Side-chain swaps in a minibinder against a Sphingobacterium Rieske protein

The target was a Rieske domain-containing protein from Sphingobacterium sp. JB170.

Target sequence: MEDRMTGDKLVWHPIGALPKEGEIRKVKIDGRTICIVEQGNQLYATGARCPHAGADLSQGWCDRGKLVCPVHRHHFDLESGRGDPGQGNFIPVFPIQTIEGKMCVGMKVPWWKRIF

Starting binder: QYDYLDDMSVNEIGDVVYLLMNASPEAREIFERHLRRHRGRKGLSEADKKEILKETFREIMARQ

Here is the predicted structure of the unmutated complex.
Amino acid sequence: MEDRMTGDKLVWHPIGALPKEGEIRKVKIDGRTICIVEQGNQLYATGARCPHAGADLSQGWCDRGKLVCPVHRHHFDLESGRGDPGQGNFIPVFPIQTIEGKMCVGMKVPWWKRIF
Amino acid sequence: QYDYLDDMSVNEIGDVVYLLMNASPEAREIFERHLRRHRGRKGLSEADKKEILKETFREIMARQ
Repeated sequence: MEDRMTGDKLVWHPIGALPKEGEIRKVKIDGRTICIVEQGNQLYATGARCPHAGADLSQGWCDRGKLVCPVHRHHFDLESGRGDPGQGNFIPVFPIQTIEGKMCVGMKVPWWKRIF
Repeated sequence: QYDYLDDMSVNEIGDVVYLLMNASPEAREIFERHLRRHRGRKGLSEADKKEILKETFREIMARQ
């Protein structure tokens, strides 16, 4: 399945143990450390490193659909990864899908490998 | 500044730079410039690729 916004090919990886509501679980998948978050009966997958100063986002919390960095309180939308107005930053977000009864996260084939 | 990039994988930095490039055509041009600066007759090592991405990220953030 391709990412409809970019057309990039996705490779799907099982997530394993899922977080409970309010838990931010950090996992390493496909050479990436990511956060898996459950909020509002939905699962989200984001990059785990805050781009402001490199803090570990798994040590933060969720507030009304946003992942909050514990160090400088930067907020990132769980659906889009976009930082709040004035932050000027983003975190990666990754699609989640049930495949053959397992919750999986989609990882792009690195786009830069096409250019490199 | 941004020394934490040294601890990130190429894939992780690439994900972040990709998002920045999608948010700004100017960011795409910054990437292309750093790519050209590093290209040689022998191609790019994985270390070269990581350095290009780190340089790109730093320049994009510096312009904000």

Every structure here was computed, and every binding outcome was inferred from those models rather than measured.

1. L35V shortened a leucine in the binder's third helix that rested against the target's Phe116. The swap was predicted to improve binding, and the variant became the template. Valine kept that contact, while the binder's Arg39 lost a hydrogen bond to the backbone of target Ile115. These contacts did not explain the gain.

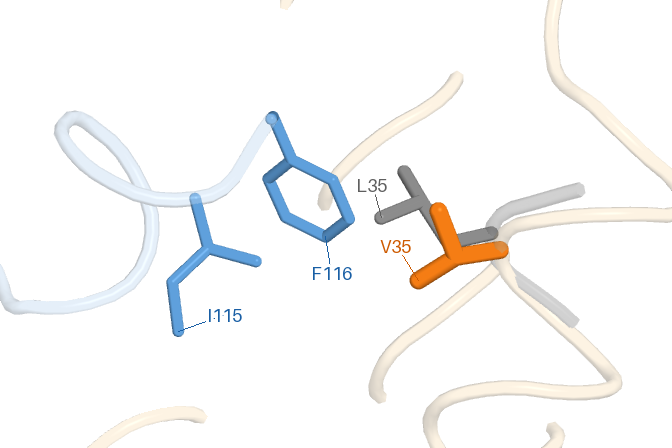
L35V beside target Ile115 and Phe116, with the old side chain gray, the new one orange and target residues blue. Each close-up shows one of several predicted models, with close polar atoms joined by dashes; the text follows the consensus of the predictions, so the two can differ.

2. E12Q neutralized a second-helix glutamate that lay against the target's Arg32 and hydrogen-bonded to its Thr33 backbone. The predicted effect was strongly negative, and Glu12 stayed. No reliable pose emerged. Since glutamine is nearly the same size, the charge probably mattered, both beside the arginine and for accepting the hydrogen bond.

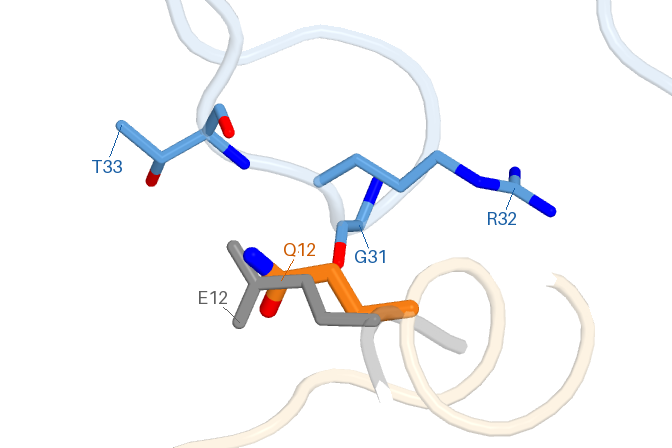
E12Q laid onto the template's pose, near target Gly31, Arg32 and Thr33.

3. S9Y replaced a loop serine that hydrogen-bonded to the backbone of target Gly31. By the model, the variant was far less likely to bind, and it was dropped. It could not be placed with confidence. A short hydroxyl side chain fits close to a backbone, where a tyrosine ring may have had no room.

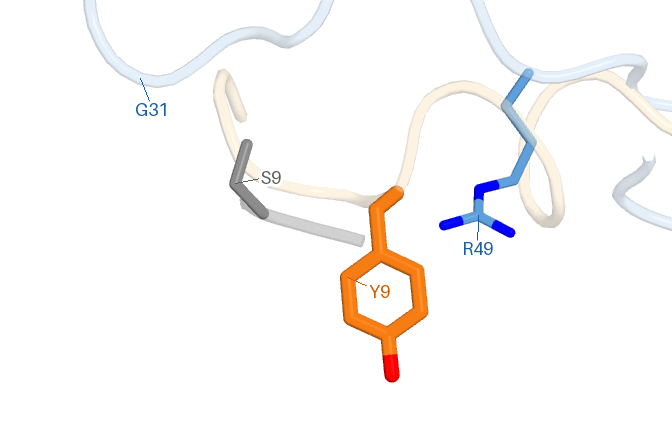
S9Y overlaid on the template's pose, near target Gly31 and Arg49.

4. Y18R exchanged a second-helix tyrosine that contacted the target's Thr6 and Trp111. This was predicted to be highly deleterious, so Tyr18 remained. The model settled on no convincing arrangement, but the added positive charge may have been unwelcome near the target's Arg32 and Lys108.

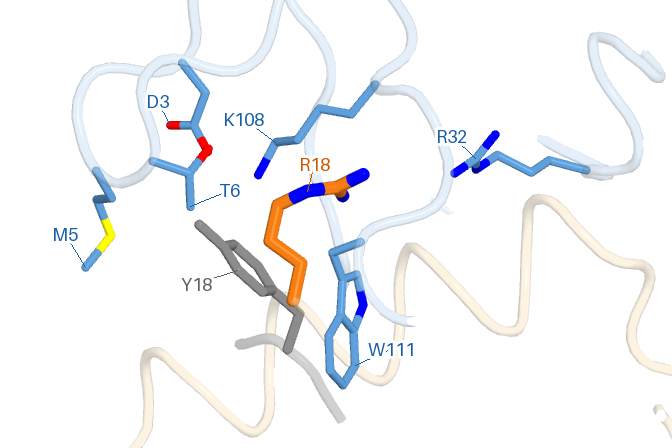
Y18R superimposed on the template's pose, with target Thr6, Arg32, Lys108 and Trp111.

5. D15A trimmed a second-helix aspartate that formed a salt bridge with target Arg32 and also touched Pro92 and Phe94. The swap was predicted to destabilize the complex severely and was discarded. The binding mode became uncertain. As in step 2, removing an acid beside Arg32 seemed to take away an anchor.

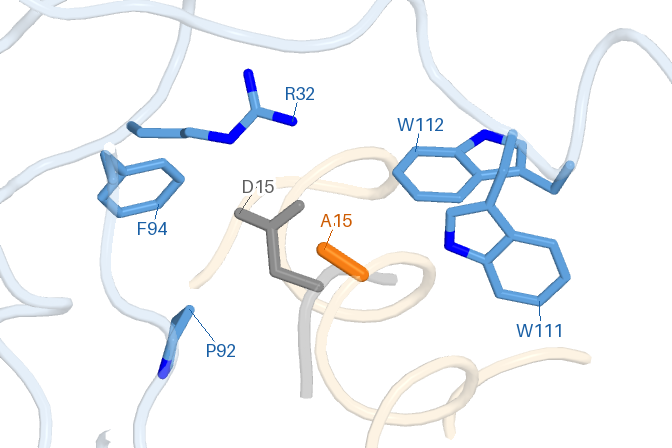
D15A laid onto the template's pose, near target Arg32, Pro92 and Phe94.

6. L44A cut back a leucine, in the loop before the binder's fourth helix, that packed against target Phe116. It was predicted to impair binding, and the leucine was kept. Alanine only grazed the ring, and the binder's Gly14 and Phe31 lost contacts with target Trp111. New contacts elsewhere apparently did not compensate for the thinner hydrophobic cover.

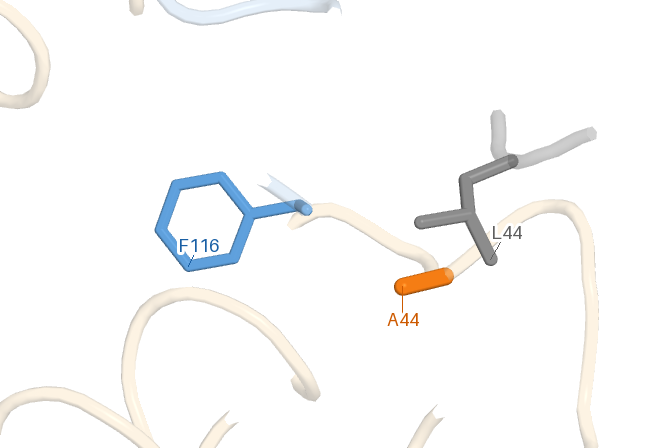
L44A beside target Phe116.

7. Y18S returned to the tyrosine lying against target Thr6 and Trp111. The swap was predicted to be neutral, leaving the template unchanged. Serine merely brushed the target's Pro110, Trp111 and Trp112. The ring thus looked dispensable, suggesting that the trouble in step 4 came from introducing arginine.

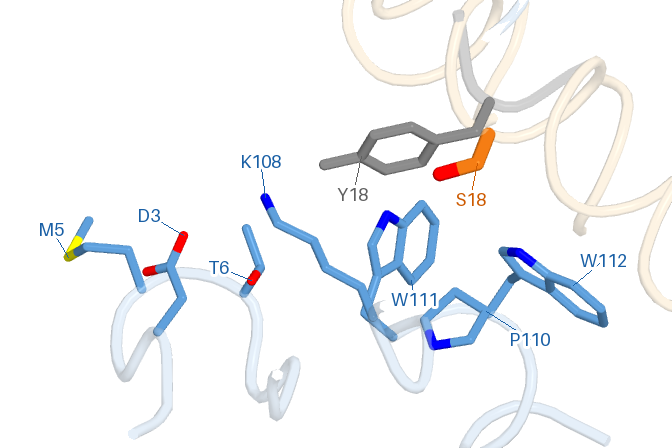
Y18S with target Thr6, Pro110, Trp111 and Trp112.

8. V16Y enlarged a second-helix valine whose only target contact was Pro92. The predicted effect was positive, and Tyr16 joined the template. It packed against the target's Arg49, Pro51, Ile91 and Pro92 and hydrogen-bonded to the Arg49 backbone. The ring probably filled space beyond valine's reach, with its hydroxyl finding a polar partner.

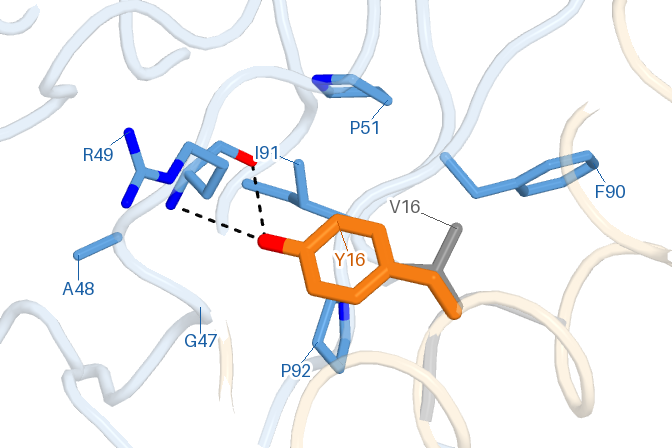
V16Y among target Arg49, Pro51, Ile91 and Pro92.

9. V35L reversed the first swap, replacing the valine that touched target Phe116. Predicted binding was essentially unchanged, and Val35 stayed. Leucine met the same ring. Valine's earlier advantage may therefore have depended on the rest of the binder, which now carried Tyr16.

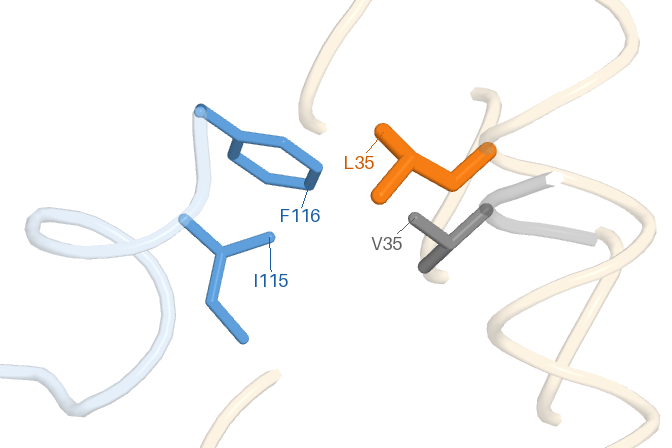
V35L beside target Ile115 and Phe116.

10. Y4L replaced a first-helix tyrosine that covered the target's Arg49, Pro51, Ala53 and Gly54 and hydrogen-bonded to the Pro51 backbone. The model rated this variant less likely to bind, so it was set aside. Leucine reached only Gly54, presumably because it had neither the flat ring to span that loop nor the hydroxyl to bond with it.

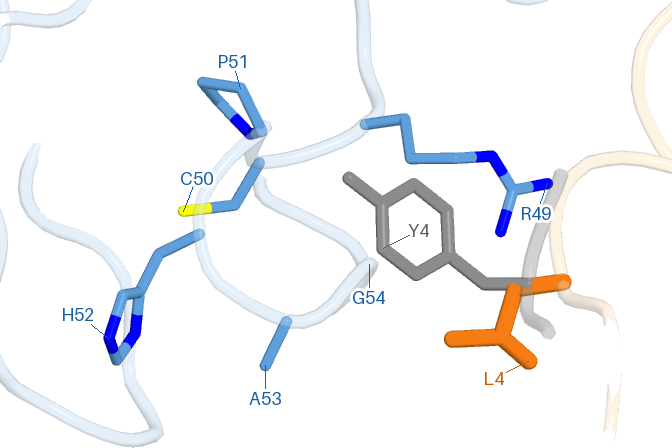
Y4L against the target loop from Arg49 to Gly54.

11. M8Y put a ring in place of a loop methionine that leaned on target Arg49. A large negative effect was predicted, and Met8 was retained. Tyrosine kept the contact and added a hydrogen bond to the backbone of target Cys50. However, the binder's Tyr4 lost its packing on target Arg49 and Pro51, and its Asp15 left target Phe94. The rigid ring may have displaced more useful interactions than it made.

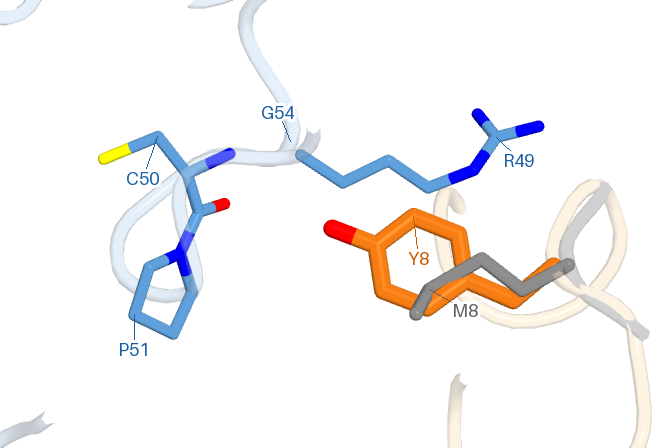
M8Y near target Arg49, Cys50 and Pro51.

12. V10F enlarged a valine early in the second helix that touched target Trp112. The swap was predicted to be neutral and was not adopted. Phenylalanine packed against the target's Trp112 and Lys113, and its backbone hydrogen-bonded to Trp112, but several other binder residues lost contact with target Trp111. Gains and losses seemed to cancel.

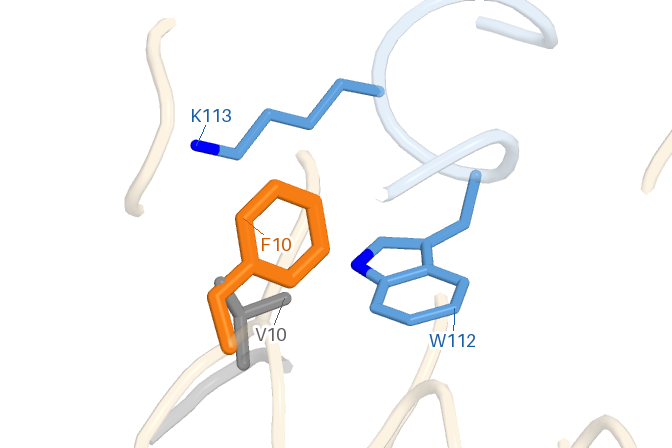
V10F beside target Trp112 and Lys113.

13. D7E lengthened a first-helix aspartate that scarcely reached target Arg49. The model saw no real change in binding, and Asp7 stayed. Glutamate did form a salt bridge with that arginine, but such a pair may be worth little where water competes for both charges.

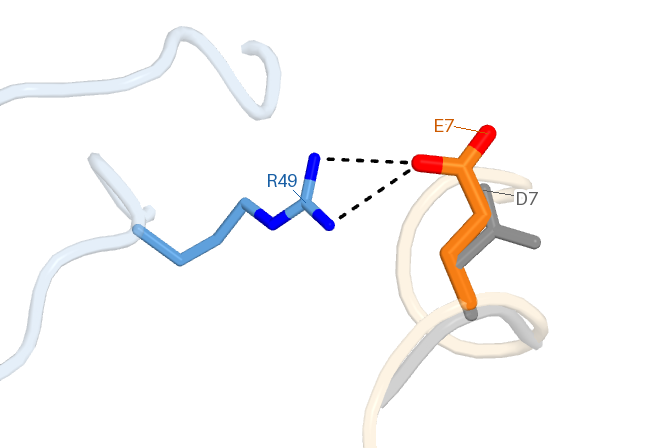
D7E beside target Arg49.

14. A23F added bulk to a second-helix alanine resting on target Phe90. The predicted effect was negligible, so the template kept alanine. The new ring contacted only the same residue, which suggested that there was no pocket here for it to fill.

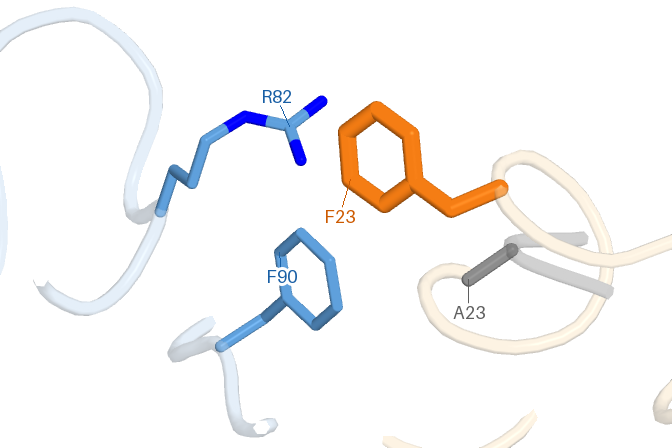
A23F near target Arg82 and Phe90.

15. L19S placed a small polar residue where a second-helix leucine had packed against the target's Phe90, Ile91 and Pro92. This was predicted to stabilize the complex, and it was carried forward. Serine hardly touched those residues, and contacts shifted elsewhere: the binder's Asn11, for example, gained a hydrogen bond to target Trp112, while its Gly14 lost one to Trp111. Less bulk may have let the helix settle differently, but the contacts offered no clear explanation.

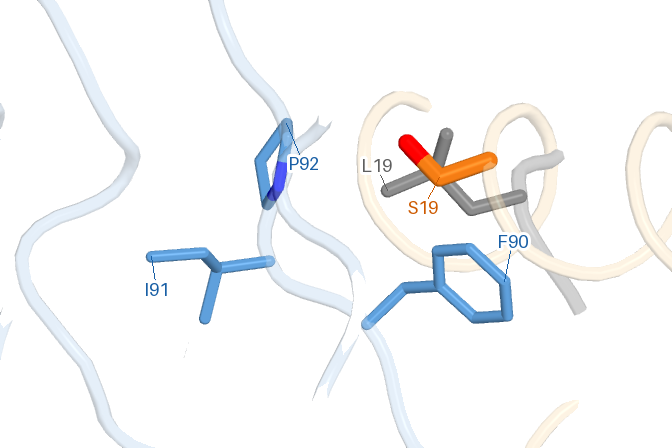
L19S beside target Phe90, Ile91 and Pro92.

16. A23L tried another hydrophobic replacement for the alanine on target Phe90. It was predicted to be neutral and was not kept. Leucine spread across the target's Gly88, Asn89 and Phe90, while other contacts came and went. As in step 14, extra bulk here seemed tolerated but unrewarded.

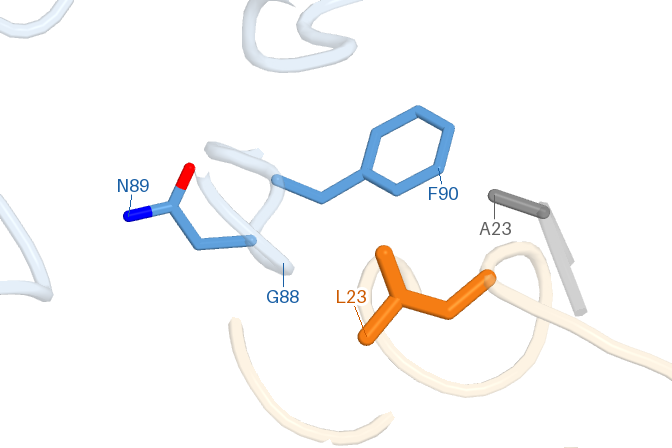
A23L near target Gly88, Asn89 and Phe90, with the old binder laid onto the new pose.

17. N11V replaced a second-helix asparagine that touched target Arg32 and hydrogen-bonded to Trp112. The swap was predicted to be beneficial and entered the template. Valine packed against the target's Arg32 and Pro110, and the binder's Gly14 and Val17 regained contact with target Trp111. A compact nonpolar group probably suited the proline ring and the arginine's aliphatic stem better than an amide did.

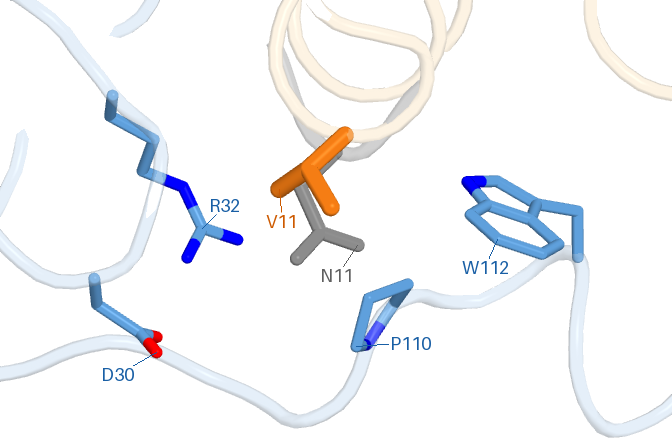
N11V with target Arg32, Pro110 and Trp112.

18. I52T made a fourth-helix residue that packed against target Phe116 smaller and more polar. It was predicted to impair binding, and Ile52 remained. Threonine still touched the ring, but the binder's Gly40 lost its backbone hydrogen bond with target Ile115, and its Val11 left target Pro110. As in step 6, weakening the hydrophobic surface around Phe116 was the likely cost.

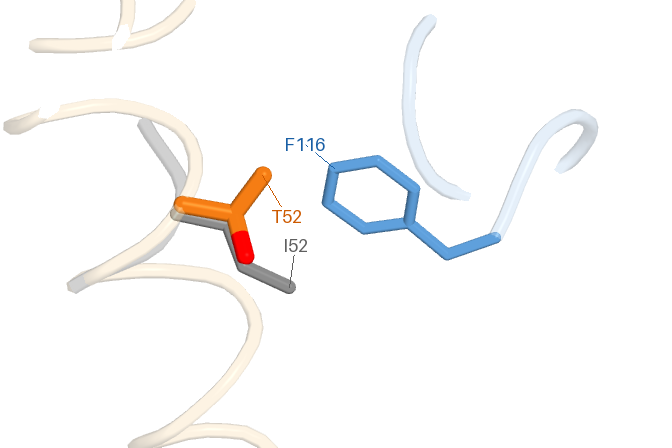
I52T beside target Phe116.

The best design was the template from step 17, carrying N11V/V16Y/L19S/L35V. By the model it was far more likely to bind than the starting binder, and its interface was predicted with confidence.

Final binder: QYDYLDDMSVVEIGDYVYSLMNASPEAREIFERHVRRHRGRKGLSEADKKEILKETFREIMARQ

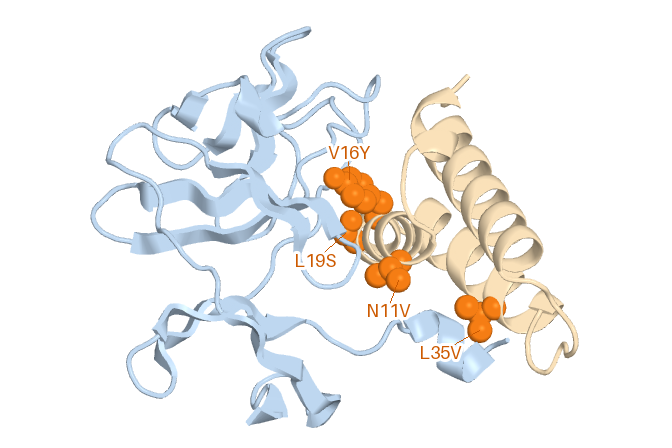
The final complex, with the target pale blue, the binder pale orange and the side chains that differ from the start as orange spheres.

The predictions favored a binder that held three parts of this target. At the target's Arg32 and Thr33, they called for the binder's two acids, Glu12 and Asp15, with a small Ser9 bonding to the neighboring target backbone and a nonpolar Val11 reaching target Pro110. On the target loop around Arg49 and Pro51, they favored tyrosines at binder positions 4 and 16, each combining broad packing with a hydrogen bond to the target backbone. Around the target's Trp111, Trp112, Ile115 and Phe116, they favored hydrophobic cover, particularly from the binder's Leu44 and Ile52, with valine at least as good as leucine at position 35. Serine was preferred to leucine at binder position 19.

The swaps to avoid, by the model, were those that removed either acid or the Tyr4 ring, put tyrosine at binder position 8 or 9 or arginine at 18, or shrank Leu44 or Ile52. Extra bulk at positions 10 and 23 and a new salt bridge from position 7 brought no predicted benefit.